Researcher: This site mixes aromatic rings and cysteines with acidic and basic side chains, spread over strands and loops. A binder has to cover the greasy parts without stranding the charges. What are we working with?

Modeller: A 63-residue minibinder and a CXXC motif containing zinc binding protein from Trichuris, possibly just one domain of it. All the structures and binding outcomes here are computational estimates, and none has been measured.

Researcher: The target sequence is: MPKFALELKFTCENLRELSPSYPCFRWLLKLKCTGCGEMTDKWQYIIEEEKFEIPSSRGQANFLCKCKLCGEQSSVDIIKNSTRSYKTDLTQMWQRMVVFDCRGMEPIDYNPDGGWTVVSSKSNATYEYISLDENEWLEYDEEGRVQLSIGSVEHRFVRV

The starting binder is: NREELEEILRFLLYILYYDFGIKIPVPPPKNDSVLKRYIKYMYKYLLQVKDREERQNDYYFFN

Structure prediction before any mutation:
């Protein structure tokens, strides 16, 4: 069964941590039906804490849907323990963030949205559940006397 | 103030649980500014859940 790693490349400054905030971090994906090629036009929310019973299986998944056009039953599941922090000392490098087990669908787009945790590299200043609505984030760290930033986010999917 | 923020969060979590069967672990964040951002993030989640349930009643997301 195909698995897809989401890899991200952040441009960031003065951060020593950049990671999903828990509980309820959301991965936003656009998906394509493998049966007929129809793509979702809305963002689909994948949340590790959400579990749905797979209709014809004994297992669970984090996301279920059925293609209206071709009738294919589909699921997306986050591989246990696959979620990673972004190594901020390796800024502007592709890094694996999470692995999805996709059945009947494949991911074609990603939105970083929000819910991220950052920590200043110059102080103990911590910002949880920050928004990346405009693919950027800026904050002045008064304690560390530095500007903290995320300046861009790029994404890609890698079959694993 | 903190008390008002906690009341808002309890209301959001109540709706998620009662209307949609989604149980979110507590406790809430201790820092007030984090709590504000968490509330906004959970509100967006509630909107997503409502949209998903409306589609499941009539159509799957490929309609």

The first step is Tyr38Lys, in the binder's second helix. How does it fare?

Modeller: It is expected to hurt, though with some doubt. The original tyrosine lies against the target's Tyr129, and so does the lysine. With the partner unchanged, a charged tip may simply suit that spot less well than a ring. The starting binder remains the working design.

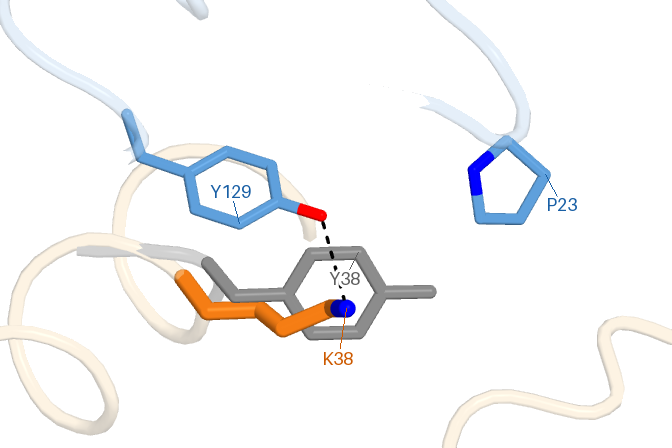
Tyr38Lys near the target's Pro23 and Tyr129, with the old side chain gray, the new one orange and target residues blue. Each close-up shows one of several predicted models, with close polar atoms joined by dashes; the discussion ignores those that don't recur across predictions.

Researcher: What about Tyr45Asp, further along that helix?

Modeller: It is predicted to destabilize the complex severely. The binder's Tyr45 rests against the target's Arg26 and Ile47 and hydrogen bonds to Glu50, whereas the aspartate variant has no reliable placement. A short acid would probably cover little of that surface and could repel Glu50. Tyrosine stays.

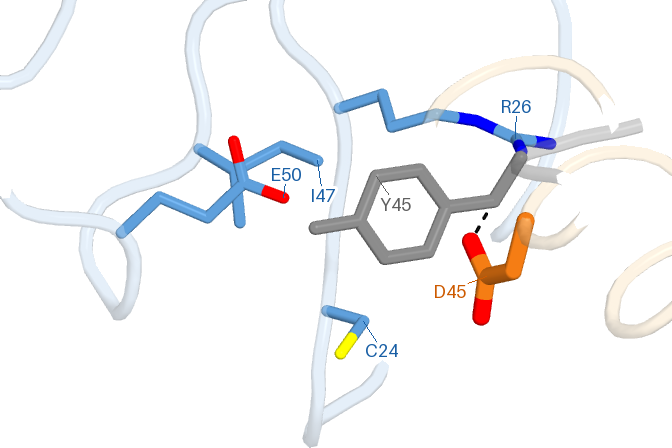
Tyr45Asp with the target's Cys24, Arg26, Ile47 and Glu50.

Researcher: And Tyr38Ile?

Modeller: The calculation favors it, and it enters the working design. Isoleucine meets the same target residue, Tyr129, so the contacts alone don't explain the gain. Taken with the lysine result, it suggests that a compact, nonpolar side chain sits well against that ring.

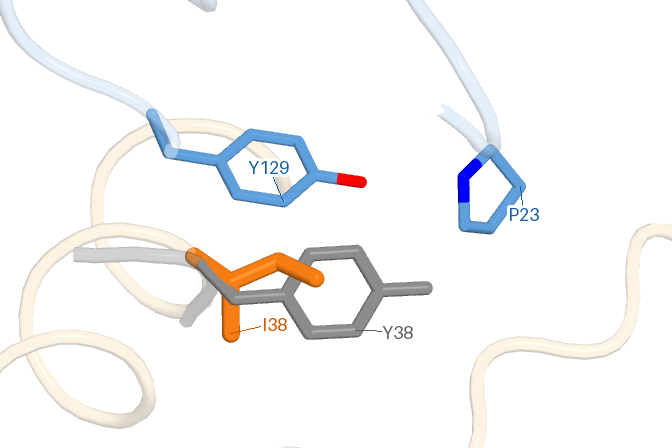
Tyr38Ile near the target's Pro23 and Tyr129.

Researcher: Next is Asp51Arg, late in the second helix.

Modeller: That is predicted to diminish binding sharply. Asp51 forms a salt bridge with the target's Lys42, and with arginine there the binder's position becomes uncertain. Reversing the charge presumably turns an attraction into a repulsion. We keep the aspartate.

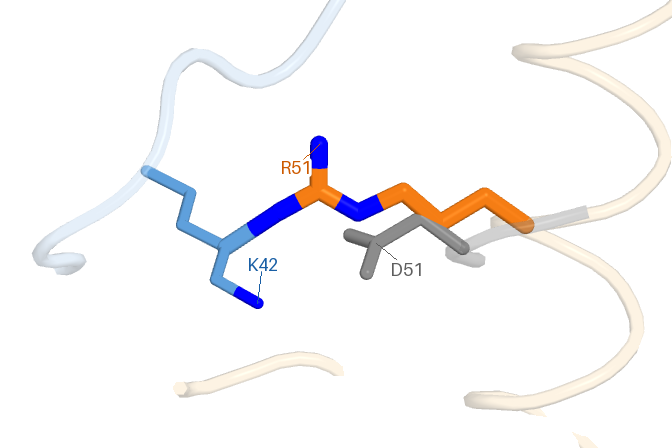
Asp51Arg beside the target's Lys42.

Researcher: How does Tyr41Ile do, in the middle of that helix?

Modeller: It is predicted to be very harmful and is dropped. Tyr41 nestles among the target's Phe25, Arg26, Gly114, Gly115 and Tyr129. Its side chain hydrogen bonds to the backbone of Arg26 and Gly114, and its own backbone bonds to Arg26. Isoleucine yields no trustworthy complex, plausibly because it has neither the flat ring nor the hydroxyl.

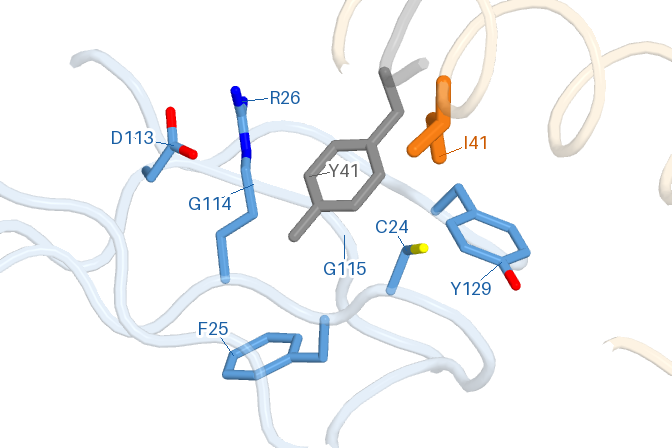
Tyr41Ile among the target's Phe25, Arg26, Gly114, Gly115 and Tyr129.

Researcher: And Tyr41Asp at the same position?

Modeller: This too is strongly disfavored by the calculation, with no dependable docking. Aspartate is polar, but it is probably too short to fill the tyrosine's niche or reach the same backbone atoms. Neither hydrophobicity nor polarity alone seems enough, so Tyr41 remains.

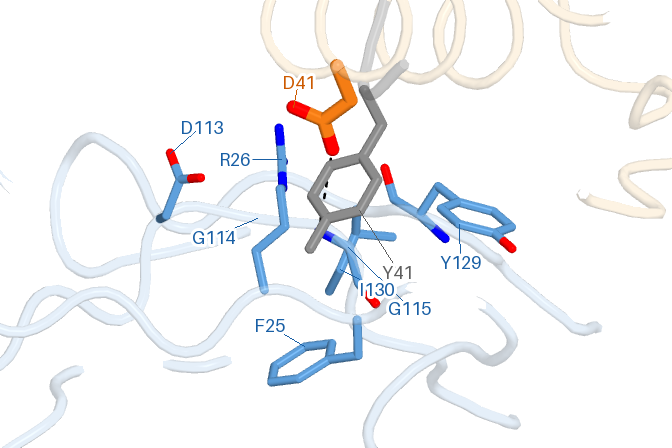
Tyr41Asp with the target's Phe25, Arg26, Asp113, Gly114 and Tyr129.

Researcher: What happens with Arg37Ile, a helical turn earlier?

Modeller: Expect it to hurt badly. Arg37 lies along the target's Tyr129 and Ile130 and hydrogen bonds to the backbone of Glu128, all in a strand. The isoleucine variant finds no convincing arrangement. Arginine offers a long stem for packing and a tip that donates hydrogen bonds, and isoleucine likely cannot replace that combination. Arg37 is retained.

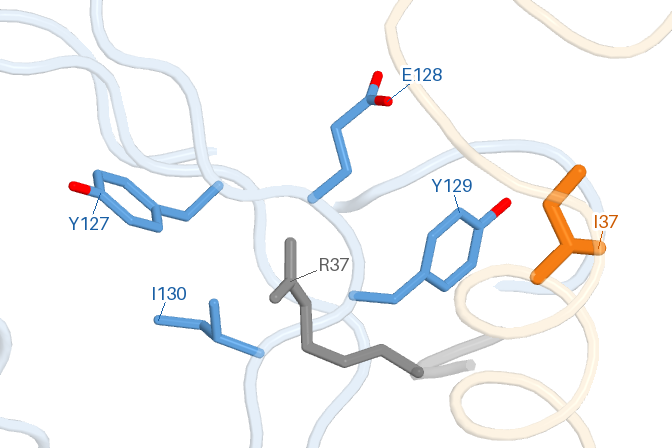
Arg37Ile, with the variant overlaid on the earlier design's pose, by the target's Tyr127, Glu128, Tyr129 and Ile130.

Researcher: Now Asp51Gly.

Modeller: A large drop in binding is predicted, so it is set aside. Glycine cannot make the salt bridge to the target's Lys42, and no clear binding mode emerges. As it adds no positive charge, losing the acid may be damaging in itself, although glycine can also loosen a helix.

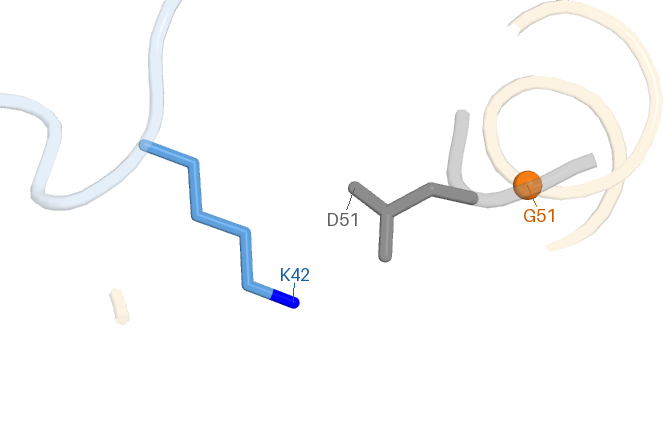
Asp51Gly beside the target's Lys42.

Researcher: What of its neighbor, with Arg52Lys?

Modeller: The calculation disfavors it. The binder's Arg52 makes a salt bridge with the target's Glu50 and leans on the target's Phe52. Lysine loses both and touches the target's Tyr45 instead. The charge is the same, so arginine's reach and broad, flat tip seem to matter, and we keep it.

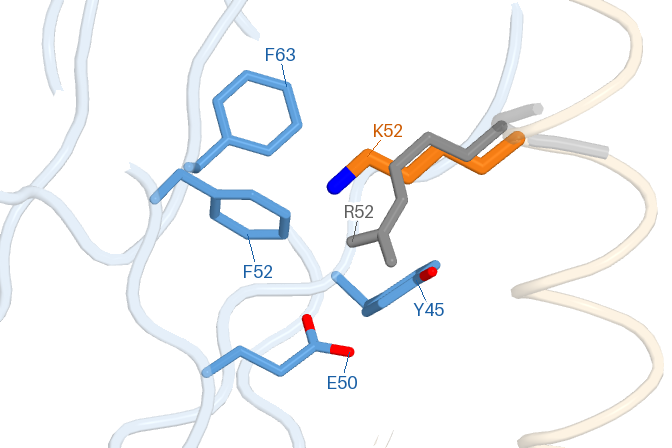
Arg52Lys with the target's Tyr45, Glu50, Phe52 and Phe63.

Researcher: Moving to the binder's strand, how about Tyr59Phe?

Modeller: It is predicted to boost binding and joins Ile38 in the working design. Tyrosine contacts the target's Cys65 and Lys66. Phenylalanine keeps Cys65 and trades Lys66 for Thr40, Cys67 and Met105. Without a hydroxyl that needs water or a bonding partner, the ring can apparently settle into this sulfur-rich, largely nonpolar patch.

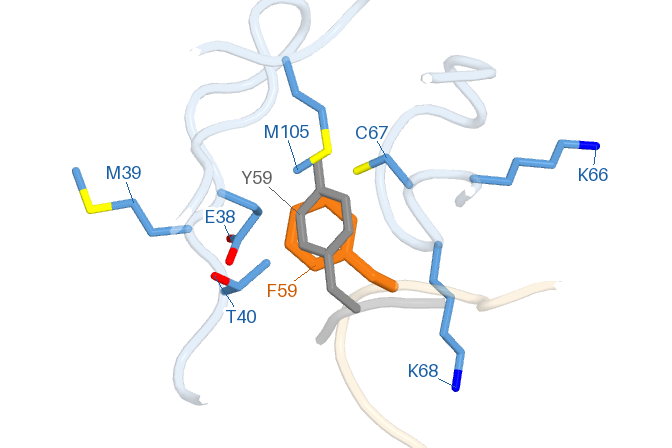
Tyr59Phe among the target's Thr40, Lys66, Cys67 and Met105.

Researcher: And Phe61Ala, in the same strand?

Modeller: That substitution is predicted to destabilize the complex greatly. Phe61 sits against the target's Cys65, while alanine holds no lasting contact with the target. A methyl group is probably too small to bridge the gap, so the phenylalanine stays.

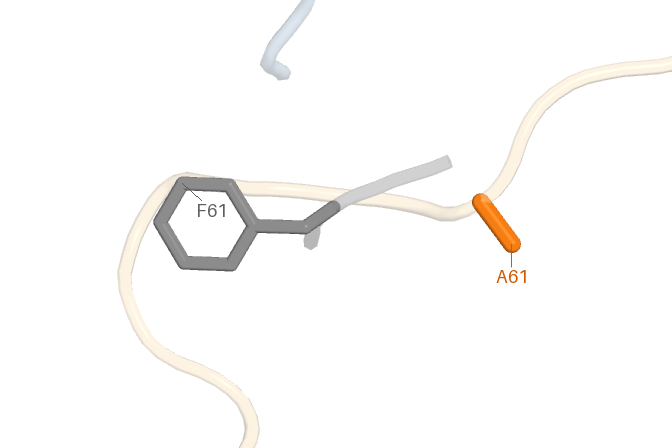
Phe61Ala, with the old binder overlaid on the new pose and no target residue near enough to draw.

Researcher: Then what does Phe61Trp do?

Modeller: It is expected to hurt, though less than alanine. Tryptophan leaves the target's Cys65 for Phe52 and Leu64, and the binder's Tyr60 picks up the target's Lys66. These new contacts don't compensate, perhaps because the larger ring cannot sit where phenylalanine does. Phe61 seems the best size of those tried and is kept.

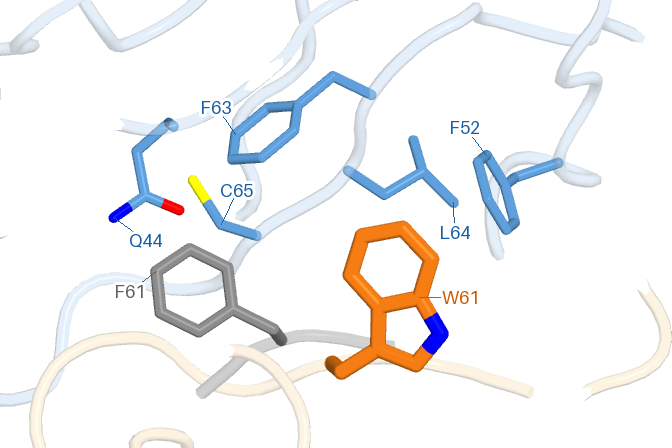
Phe61Trp with the target's Phe52, Phe63, Leu64 and Cys65.

Researcher: Back on the helix, there is Asp51Tyr.

Modeller: It is predicted to be highly harmful and is not adopted. A neutral ring cannot replace the ionic pairing with the target's Lys42, and the model again fails to seat the binder with certainty. Arginine, glycine and tyrosine differ widely, so the missing negative charge is the simplest shared explanation.

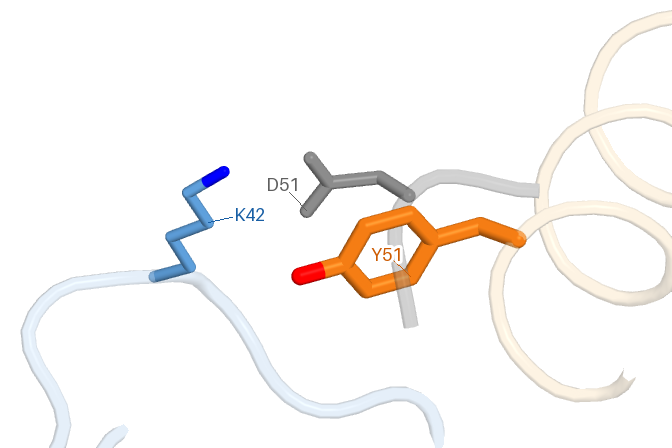
Asp51Tyr beside the target's Lys42.

Researcher: How about Asn57Arg, in the loop before the binder's strand?

Modeller: It is predicted to diminish binding. Asn57 only grazes the target's Lys68, and arginine finds no stable partner. The binder also shifts: its Tyr45 loses the target's Tyr45, and its Phe59 loses the target's Thr40 and Cys67. Extra positive charge near Lys68 might drive that movement, but the cause is unclear. Asparagine remains.

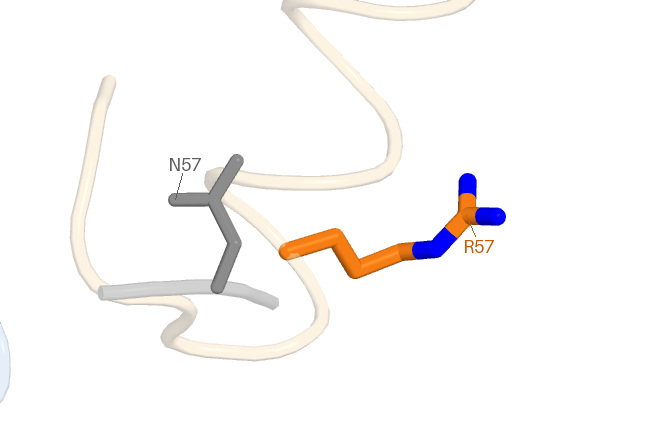
Asn57Arg, with the old binder overlaid on the new pose and no target residue within drawing range.

Researcher: And Val26Arg, in the loop ahead of the second helix?

Modeller: The calculation disfavors it heavily. Val26 makes a nonpolar contact with the target's Pro23, and the arginine variant has no well-defined place on the target. A long, charged side chain may be hard to accommodate against the proline ring. We stay with valine.

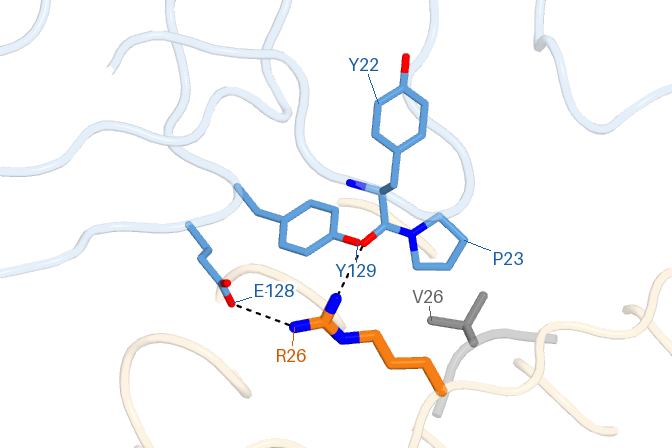
Val26Arg near the target's Tyr22, Pro23, Glu128 and Tyr129.

Researcher: What comes of Gln48Leu, in the second helix?

Modeller: It is predicted to be helpful and is carried forward with Ile38 and Phe59. Glutamine touches the target's Tyr45, and leucine reaches both that ring and Arg26. Nearby, the binder's Val49 now meets the same tyrosine, while the binder's Arg52 hydrogen bonds to its backbone and contacts the target's Phe63. Swapping an amide for hydrocarbon seems to seat this stretch of helix more snugly.

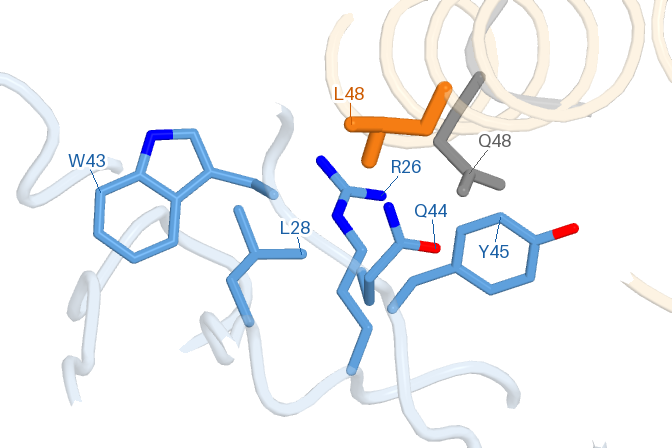
Gln48Leu with the target's Arg26, Leu28, Trp43 and Tyr45.

Researcher: What about Tyr45His on the binder?

Modeller: It is expected to hurt a great deal. The binder's tyrosine now lies against the target's Tyr45 and Ile47 and still hydrogen bonds to Glu50. With histidine, no credible complex is modelled. Like aspartate, it is shorter and more polar, so it probably cannot both cover that surface and reach the acid. Tyrosine is retained.

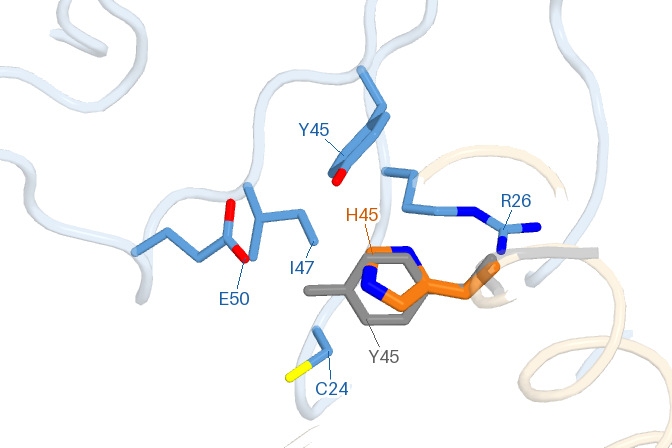
Tyr45His with the target's Arg26, Tyr45, Ile47 and Glu50.

Researcher: And Asn31Asp, in the loop leading into the second helix?

Modeller: It is predicted to be harmless, with no clear gain. Neither side chain keeps a contact with the target, which fits that result. Elsewhere, the binder's Arg55 comes near the target's Lys68, a like charge, with no evident net cost. The working design is unchanged.

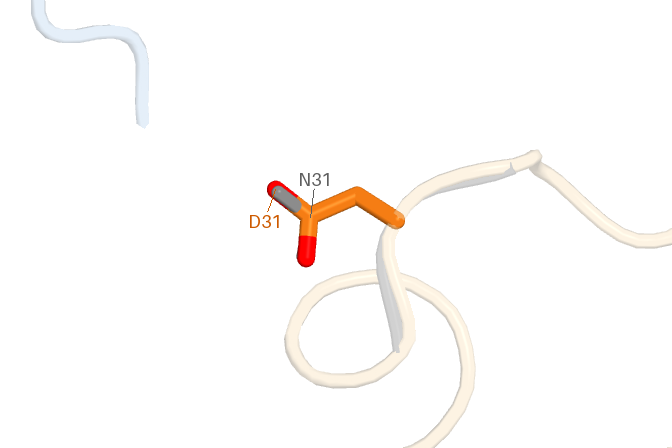
Asn31Asp, with no target residue close enough to be shown.

Researcher: Which design comes out best overall?

Modeller: The one carrying Tyr38Ile+Gln48Leu+Tyr59Phe. It is predicted to bind far better than the starting binder, and its interface is modelled with confidence.

Its sequence is: NREELEEILRFLLYILYYDFGIKIPVPPPKNDSVLKRIIKYMYKYLLLVKDREERQNDFYFFN

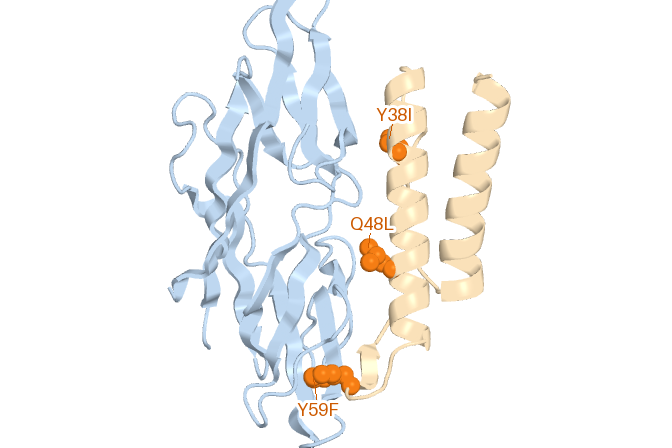
The whole final complex, with the target pale blue, the binder pale orange and the side chains that differ from the start as orange spheres.

Researcher: So what does this target want from a binder?

Modeller: The predictions favor a helix anchored by tyrosines at binder positions 41 and 45, each combining ring packing with hydrogen bonding. Around them, they favor Arg37 along the target's Glu128 to Ile130, an acid at position 51 facing the target's Lys42, and arginine over lysine at position 52.

They also favor nonpolar side chains of the right size: valine at 26 against the target's Pro23, isoleucine at 38 against its Tyr129, and leucine at 48 against its Arg26 and Tyr45. In the binder's strand, phenylalanines at 59 and 61 cover the cysteine-rich patch, while Tyr60 and Phe62 pair backbone to backbone with the target's Lys66 and Leu64.

The calculations argue against shrinking the aromatic anchors, enlarging Phe61, removing the acid at 51, or putting arginine at 26 or 57 and probably lysine at 38. What they favor is keeping the specific polar contacts and shedding polar groups where the binder meets a greasy surface.